# Changes to a minibinder against a carboxypeptidase regulatory-like domain-containing protein

The target is a carboxypeptidase regulatory-like domain-containing protein from Chloroflexota.

Target sequence: MAELDLRIRTASLGGFVSDAESELPIVGAKIDIVAGPEEFELKRRIKRQGVSEWEWKHRKERIDRTQSRKDGSYYFANLPPGQYHLRCVAQKREFHYEVAEAEGVIVSPIPEDIAPMTNFVLTPVKPE

Starting binder sequence: QEVEFKQPWVIVYIFLDGRWVEIVYRNVDGRLVAIERRIVSEERVDRLPFNTNGLTPEQIEAIRRMAVADALLVNPDDVDPADQ

Co-folded model of the target and the binder:
């Protein structure tokens, strides 16, 4: 192993998740990569080998899923360059939010480029 | 300081006092601000891909100094749920 006492990851893409009505950040929202470039799909397929659908669905760490943090921010690191389709879902104790999707999200092949922001502003769905 | 960052997020793992600490930095006007600090397992750290793409040696050294300071602030009860 490396003798460094330090290891670093940088984000490939990310953004913020907020409530459309209150404008407050949404903590714990799930962001999934629905689709990505061929290299990403291959990596996902390799990670999925030998994993049942149930185990995959309930796995805590996946290359295609992240959660928003306390300030509403989320990120994906080490993504291959290309075009991504993202889906964001969140719920609270007494209500949920409309599912939001972002298509055409670009990860640049140039490593020094600033990662673009993809923000999700979620509409609460009131219970009836 | 004079060391500024372009990356919107930098995630750092540092081994200190017998444990790995994950620190999530968000870029605010060129400065990295720690928004989360938590204890993570060595097994998780060993599975993660790491890279310093787009960071200069000066930036990496600045991150190292900040990470030592931030890791000392970790709450011992703040353990990544994925490592439970």
């Amino acid at each position: 192993m490396a003798e460094l006492d330090l290891r670093i990851r940088t984000a490939s893409l990310g953004g913020f998740v907020s409530d459309a009505e209150s404008e407050l950040p949404i903590v714990g929202a799930k962001i999934d990569i629905v689709a990505g470039p061929e290299e990403f799909e291959l990596k996902r397929r390799i990670k999925r080998q030998g994993v049942s659908e149930w185990e995959w669905k309930h796995r805590k760490e996946r290359i295609d899923r992240t959660q928003s943090r306390k300030d509403g921010s989320y990120y994906f690191a080490n993504l291959p360059p290309g075009q991504y389709h993202l889906r964001c879902v969140a719920q609270k104790r007494e209500f949920h939010y409309e599912v939001a999707e972002a298509e055409g999200v670009i990860v640049s092949p140039i490593p020094e480029d600033i990662a673009p922001m993809t923000n999700f502003v979620l509409t609460p769905v009131k219970p009836e | 300081q004079e060391v500024e960052f372009k990356q919107p997020w930098v995630i750092v793992y540092i081994f200190l006092d017998g444990r790995w600490v994950e620190i999530v930095y968000r870029n605010v006007d060129g400065r990295l601000v720690a928004i989360e600090r938590r204890i993570v397992s060595e097994e998780r750290v060993d599975r993660l891909p790491f890279n310093t793409n787009g960071l200069t040696p000066e930036q990496i050294e600045a991150i190292r100094r900040m990470a030592v300071a931030d890791a000392l602030l970790v709450n011992p009860d703040d353990v990544d749920p994925a490592d439970q």

All structures and shifts in binding described here are computed, not measured.

## 1. p.Pro8Ala

The change examined is p.Pro8Ala, and predicted binding holds. Binder loop residue Pro8 rests against target Ile114, whereas alanine only grazes Ile114 and Ala115. The proline ring appears dispensable here, and the starting design remains the reference.

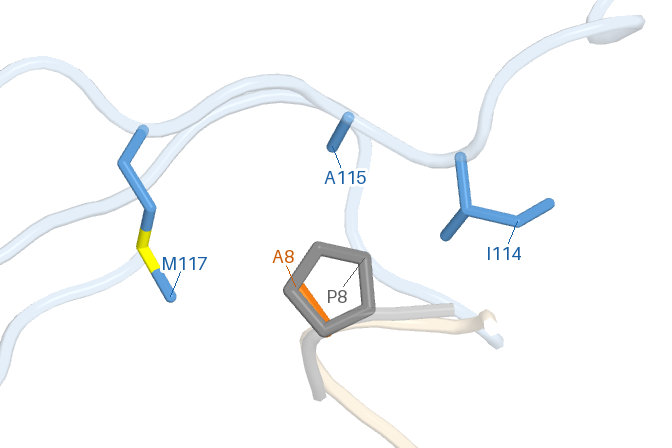
Binder change p.Pro8Ala, with the old side chain gray, the new one orange and target Ile114, Ala115 and Met117 blue. These views use one predicted model apiece and draw its polar contacts as dashes; only those that persist from model to model count as bonds in the text.

## 2. p.Val10Gln, p.Arg26Ala, p.Leu48Glu

With p.Val10Gln, p.Arg26Ala and p.Leu48Glu, the binder is predicted to hold the target far less firmly. In the reference, strand residue Val10 skims target Ile8 and Arg9, strand residue Arg26 meets Phe16 and pairs with Asp71, and loop residue Leu48 leans on Arg9. The variant cannot be placed reliably, so no single change can be blamed.

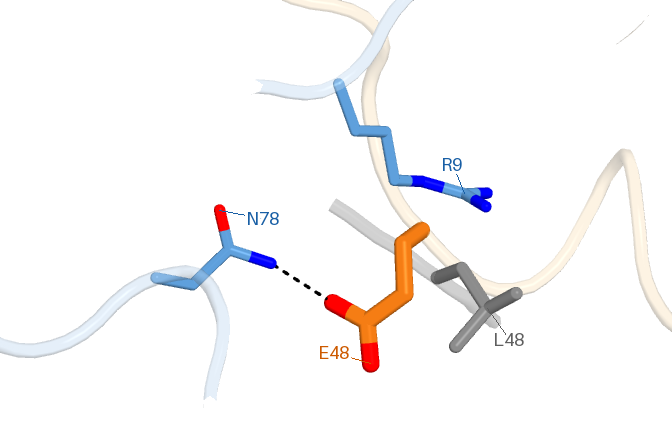
Binder change p.Leu48Glu with target Arg9 and Asn78.

## 3. p.Pro49Glu

Variant p.Pro49Glu raises predicted affinity relative to the reference. The binder's loop proline touches target Asn78. Glutamate keeps that contact, hydrogen-bonds through its backbone to Arg9 and Asn78, and forms a salt bridge with Lys43. Both the charge and the backbone freed from proline's ring may contribute. This variant becomes the reference.

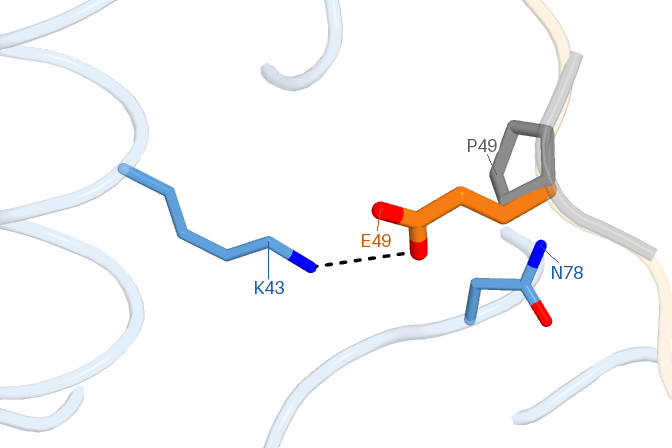
Binder change p.Pro49Glu with target Lys43 and Asn78.

## 4. p.Lys6Ile

In the modelled complex, p.Lys6Ile is an affinity-neutral change. Either side chain in this binder loop lies against target Ile114, suggesting that lysine's aliphatic stem serves as well as a fully nonpolar group. Lys6 is retained.

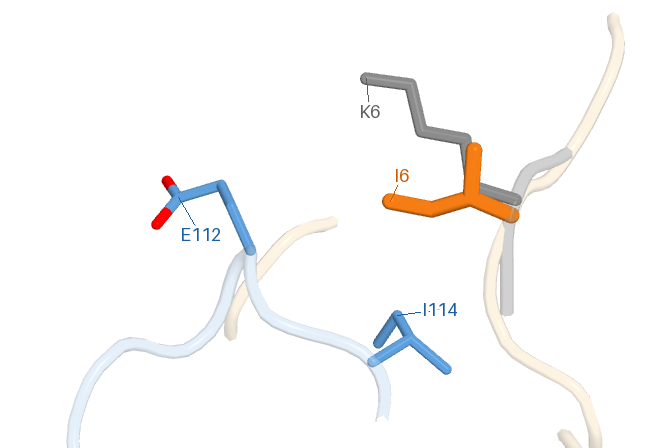
Binder change p.Lys6Ile with target Glu112 and Ile114.

## 5. p.Leu48Ala

Calculations indicate that p.Leu48Ala disfavors complex formation. Binder Leu48 lies against target Arg9, which alanine scarcely reaches, and neighboring Glu49 loses its backbone hydrogen bond to that arginine. Leucine's bulk probably helps seat the loop, and the reference keeps it.

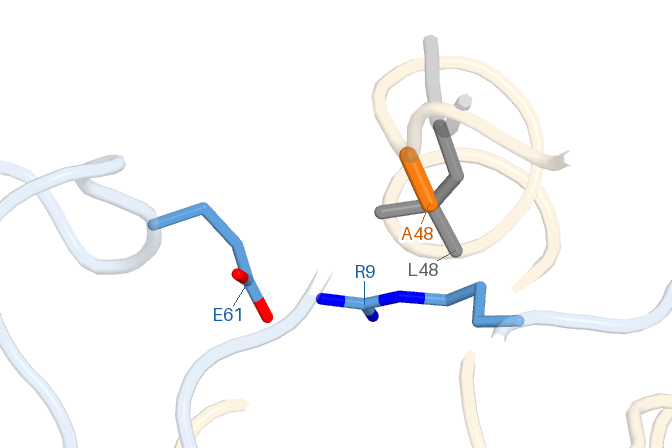
Binder change p.Leu48Ala with target Arg9 and Glu61.

## 6. p.Pro81Leu

Under p.Pro81Leu, predicted binding is essentially unaffected. Pro81, in the binder's C-terminal loop, only brushes target Lys60, and leucine finds no lasting partner. The position seems peripheral, and the change is not kept.

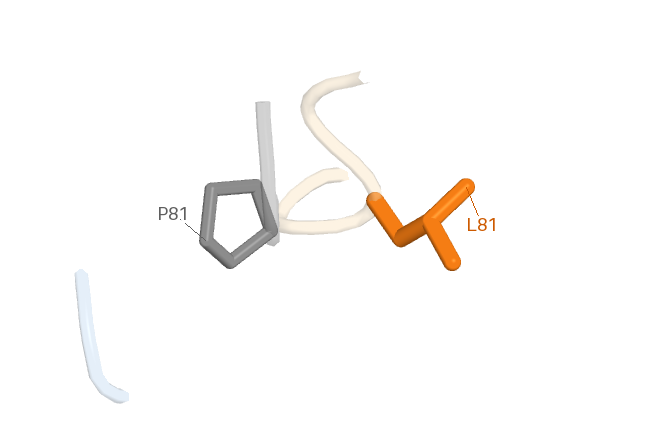
Binder change p.Pro81Leu, with the old binder laid onto the new pose and no target residue close enough to draw.

## 7. p.Ile14Val

For p.Ile14Val, computed binding holds. Both β-branched residues contact target Leu6 from the binder's first strand, so isoleucine's additional carbon apparently matters little. The reference is unchanged.

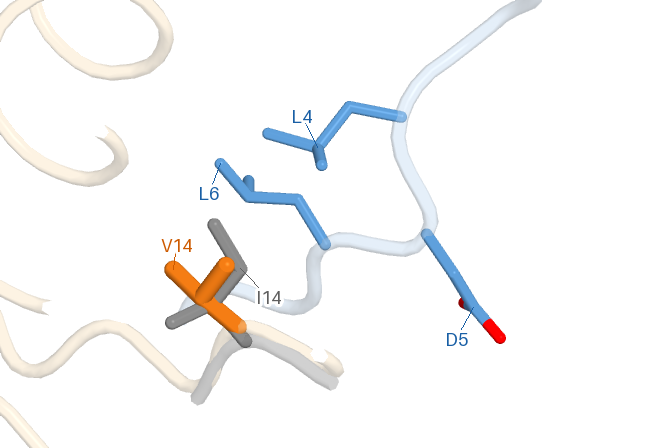
Binder change p.Ile14Val with target Leu4, Asp5 and Leu6.

## 8. p.Trp9Phe

With p.Trp9Phe, the binder is expected to hold the target more firmly. Trp9, on its first strand, covers target Ala11, Gly14, Gly15, Ser73, Tyr75 and Met117. Phenylalanine retains Gly14, Ser73, Tyr75 and Met117 and makes a backbone hydrogen bond with Ala11. Binder Lys6 also gains a backbone bond with target Ala115, although binder Arg26 loses its salt bridge to Asp71. The smaller ring may let the surrounding main chain settle more favorably. This variant becomes the reference.

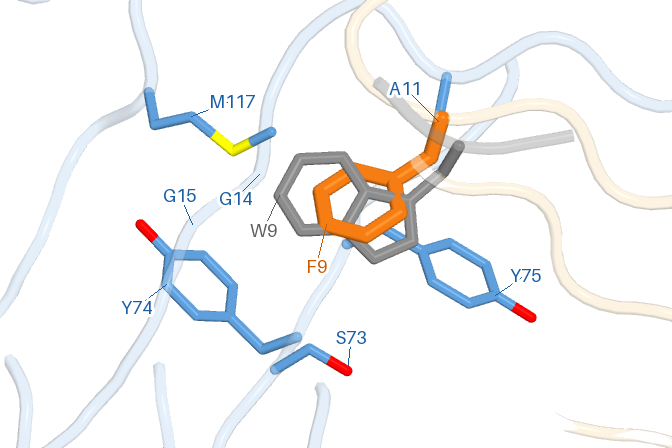
Binder change p.Trp9Phe with target Ala11, Gly14, Ser73, Tyr75 and Met117.

## 9. p.Tyr13Trp

Variant p.Tyr13Trp lowers predicted affinity relative to the reference. This binder strand position keeps its backbone bond with target Arg7 and its contact with Arg9, and now also presses against Arg7. However, binder Leu48 loses Arg9 and Glu49 loses its salt bridge to Lys43, suggesting that the larger ring disturbs their loop. Tyr13 stays.

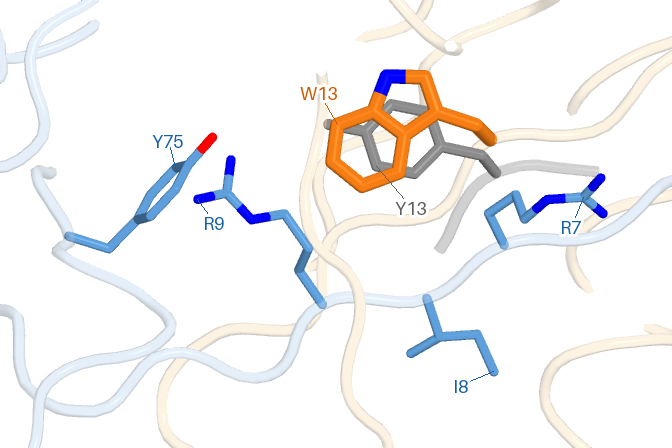
Binder change p.Tyr13Trp with target Arg7, Ile8, Arg9 and Tyr75.

## 10. p.Asn51Ser

In the modelled complex, p.Asn51Ser is an affinity-reducing change. Binder loop residue Asn51 pairs its backbone with target Ile8 and also hydrogen-bonds to Thr10 and Asn78. Serine preserves only the backbone pairing, probably because it lacks the amide's reach. The bridge from binder Glu49 to target Lys43 also disappears. Asn51 is retained.

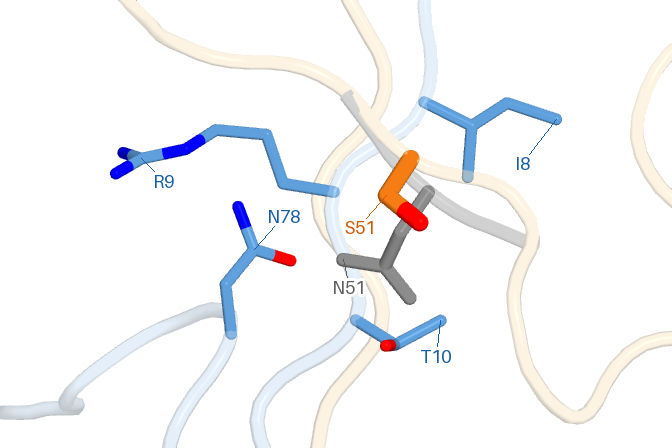
Binder change p.Asn51Ser with target Ile8, Arg9, Thr10 and Asn78.

## 11. p.Ile14Leu, p.Glu49Ala, p.Asn51Tyr

Calculations indicate that p.Ile14Leu, p.Glu49Ala and p.Asn51Tyr together strongly disfavor complex formation. Binder Leu14 reaches target Leu4 as well as Leu6. Ala49, however, gives up the Lys43 salt bridge and the bond to Asn78, while Tyr51 trades hydrogen bonds with Thr10 and Asn78 for simple contact with Asn78. The depleted polar network is a plausible cause, though the changes are not separated. None is kept.

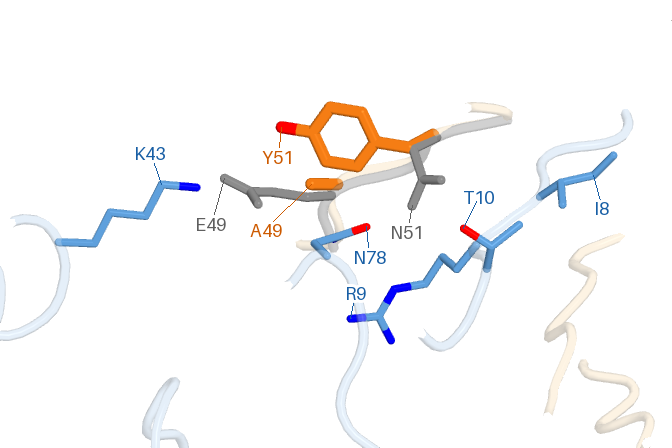
Binder changes p.Asn51Tyr and p.Glu49Ala with target Ile8, Arg9, Thr10, Lys43 and Asn78.

## 12. p.Ile11Val, p.Phe50Tyr, p.Ala82Glu

Under p.Ile11Val, p.Phe50Tyr and p.Ala82Glu, predicted binding is better. Binder strand residue Val11 keeps its backbone bond with target Arg9 and its contact with Tyr75, but no longer leans on Arg9. In the loops, Tyr50 spans target Arg7, Ile8 and Arg9 as phenylalanine does, and Glu82 loses alanine's backbone bond to Lys60.

These local differences do not explain the gain. It may arise elsewhere, since binder Val45 now meets target Arg7 and Asn51 bonds to the backbone of Thr10. No change can be credited alone, and all three enter the reference.

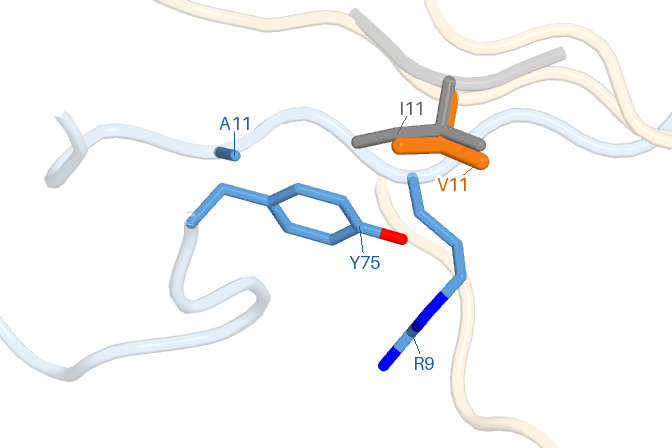
Binder change p.Ile11Val with target Arg9, Ala11 and Tyr75.

## 13. p.Ala34Pro

The change examined is p.Ala34Pro, and predicted binding holds. Neither residue engages the target steadily from the binder's third strand. Proline often disrupts strands but appears tolerated here. The reference keeps alanine.

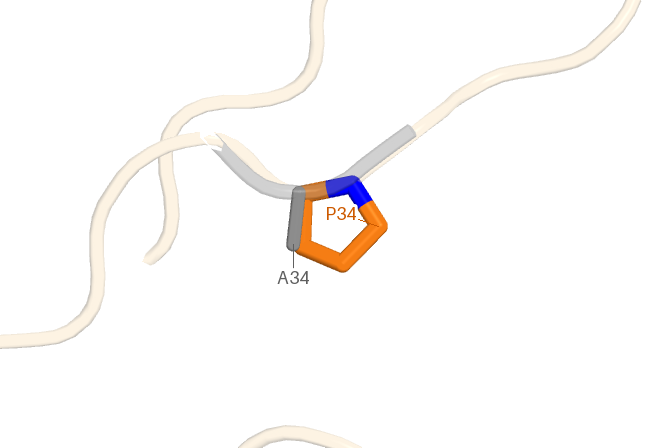
Binder change p.Ala34Pro, with no target residue close enough to draw.

## 14. p.Glu36Asn, p.Asp46Ala, p.Arg64Met

With p.Glu36Asn, p.Asp46Ala and p.Arg64Met, the binder is predicted to hold the target less firmly. On its third strand, Asn36 replaces a salt bridge to target Arg69 with a hydrogen bond. In its helices, Ala46 loses the salt bridge to target Arg7, while Met64 touches Leu4 in addition to Leu6. The lost charge pairs may outweigh the added nonpolar contact, although their separate effects are unknown. The reference stands.

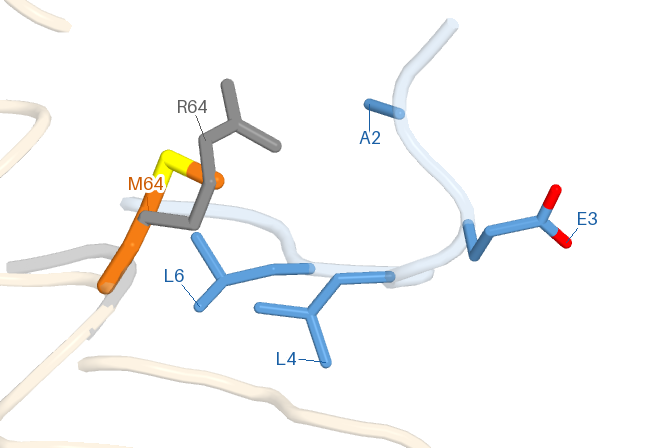
Binder change p.Arg64Met with target Ala2, Glu3, Leu4 and Leu6.

## 15. p.Arg44Glu

Variant p.Arg44Glu decreases computed affinity relative to the reference. Arg44, in the binder's first helix, makes only marginal contact with target Glu61, but glutamate puts a like charge beside it. Repulsion is a likely cost, and binder Lys6 also loses contacts with target Pro111, Glu112 and Asp113. Arg44 stays.

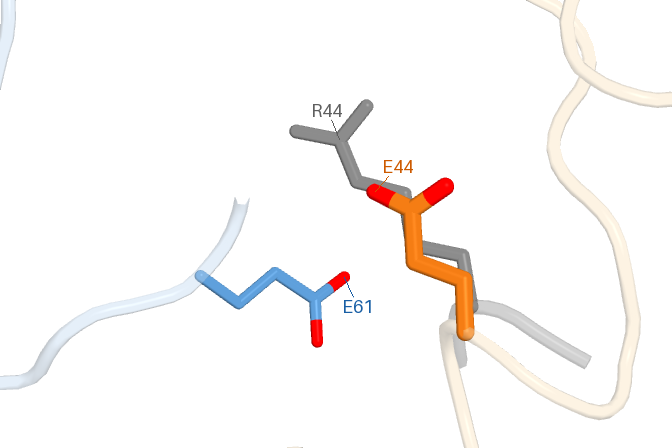
Binder change p.Arg44Glu with target Glu61.

## 16. p.Phe9Val

In the modelled complex, p.Phe9Val is a strongly affinity-reducing change. Binder Val9 retains the backbone bond with target Ala11 and contact with Tyr75, but no longer reaches Gly14, Ser73 or Met117. Binder Lys6 again loses its hold on target Pro111 through Asp113. Valine seems too small to cover the surface occupied by the ring, and Phe9 is retained.

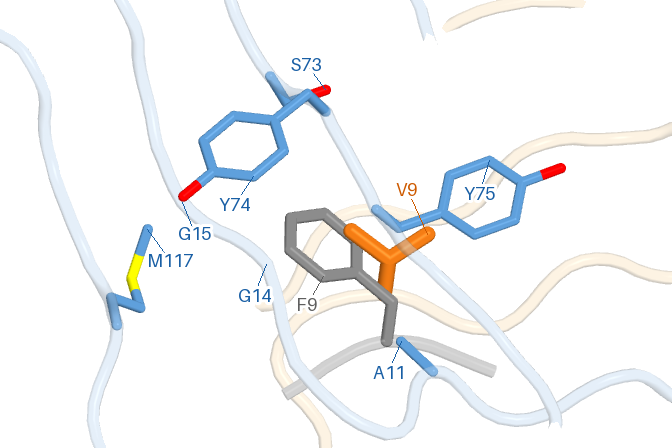
Binder change p.Phe9Val with target Ala11, Gly14, Ser73, Tyr75 and Met117.

## 17. p.Asp29Met, p.Ile35Val, p.Ile63Leu

Calculations indicate that p.Asp29Met, p.Ile35Val and p.Ile63Leu are jointly neutral toward complex formation. Binder loop position 29 still only grazes target Ile114, strand position 35 stays at the fringe near Asp71, and helical Leu63 preserves the contact with Ile8. Little changes at these sites, and the reference stands.

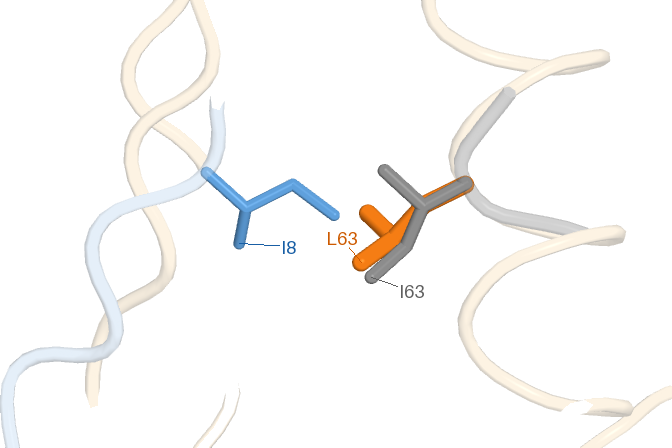
Binder change p.Ile63Leu with target Ile8.

## 18. p.Val11Tyr, p.Leu55Ala, p.Arg64Thr

Under p.Val11Tyr, p.Leu55Ala and p.Arg64Thr, predicted binding is far worse. In the reference, binder Val11, Leu55 and Arg64 contact target Tyr75, Thr10 and Leu6, respectively. Tyrosine could crowd the paired strands while the shorter residues withdraw support, but this is conjecture because the variant has no dependable modelled arrangement. None of the changes is kept.

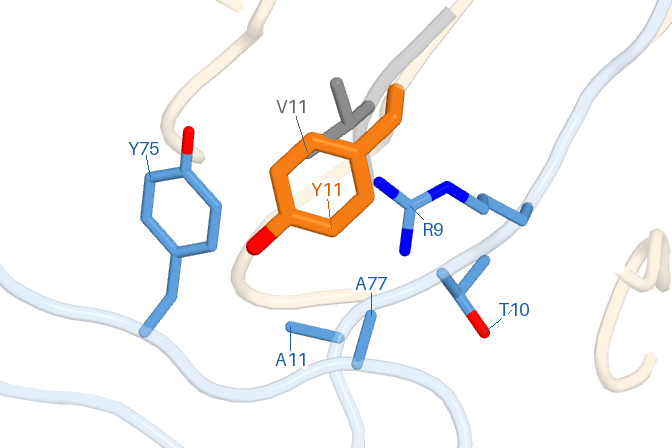
Binder change p.Val11Tyr with target Arg9, Thr10, Ala11, Tyr75 and Ala77.

## 19. p.Lys6Phe, p.Phe9Leu, p.Glu36Thr

For p.Lys6Phe, p.Phe9Leu and p.Glu36Thr, predicted binding worsens greatly. Binder Lys6 runs along target Pro111 through Ile114 and hydrogen-bonds to Glu112 and Ala115, whereas Phe6 merely brushes Ile114. Binder Leu9 loses Gly14, Ser73 and Met117, and Thr36 cannot form the salt bridge to Arg69. The loss at position 9 resembles that seen with valine, but each change may contribute. The reference is unchanged.

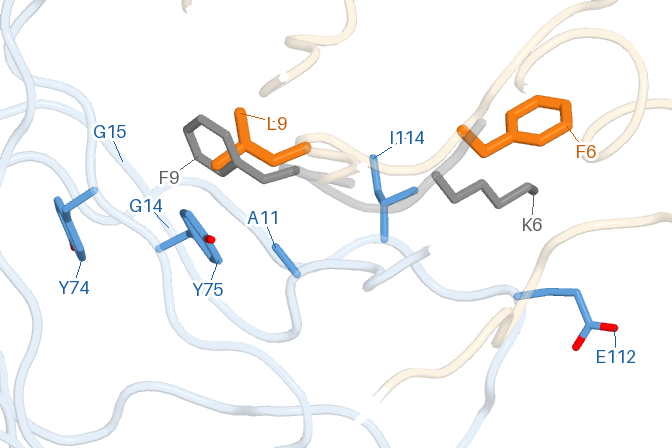
Binder changes p.Phe9Leu and p.Lys6Phe with target Ala11, Gly14, Tyr75, Glu112 and Ile114.

## Final design and interface preferences

The best design is variant 12, which carries p.Trp9Phe, p.Ile11Val, p.Pro49Glu, p.Phe50Tyr and p.Ala82Glu. Its predicted binding is far better than that of the starting design, and its interface is modelled with confidence.

Final binder sequence: QEVEFKQPFVVVYIFLDGRWVEIVYRNVDGRLVAIERRIVSEERVDRLEYNTNGLTPEQIEAIRRMAVADALLVNPDDVDPEDQ

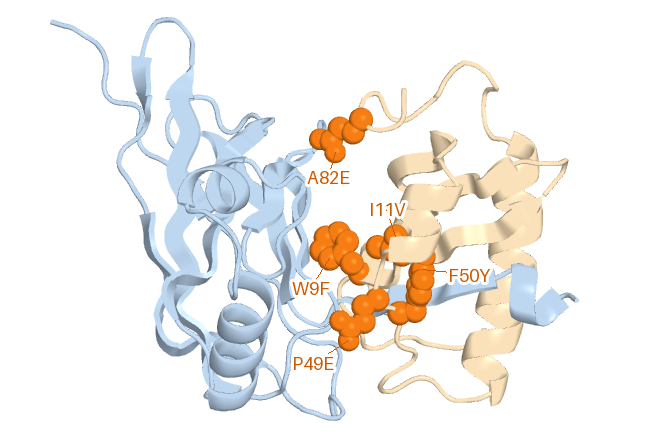
The whole final complex, with the target pale blue, the binder pale orange and side chains that differ from the start as orange spheres.

The predictions favor a binder strand whose positions 9, 11, 13 and 15 pair backbones with target Ala11, Arg9, Arg7 and Asp5. Position 9 prefers an aromatic ring against target Gly14, Ser73, Tyr75 and Met117, with phenylalanine ahead of tryptophan and far ahead of valine. Compact aliphatic residues suit positions 11 and 14, and tyrosine is preferred to tryptophan at 13.

They also favor a binder loop with Leu48 against target Arg9, Glu49 paired with Lys43, an aromatic residue at 50, and the Asn51 amide bonded to Thr10 and Asn78. Nonpolar helix residues at 60 and 63 cover target Ile8. Support for keeping binder Lys6, and acids at 36 and 46 facing target Arg69 and Arg7, is less direct because it comes from combined changes.

The predictions argue against shrinking binder Phe9, Leu48 or Asn51, enlarging Tyr13, or placing an acid at 44 beside target Glu61. The changes tried at peripheral positions 34 and 81 bring no expected benefit.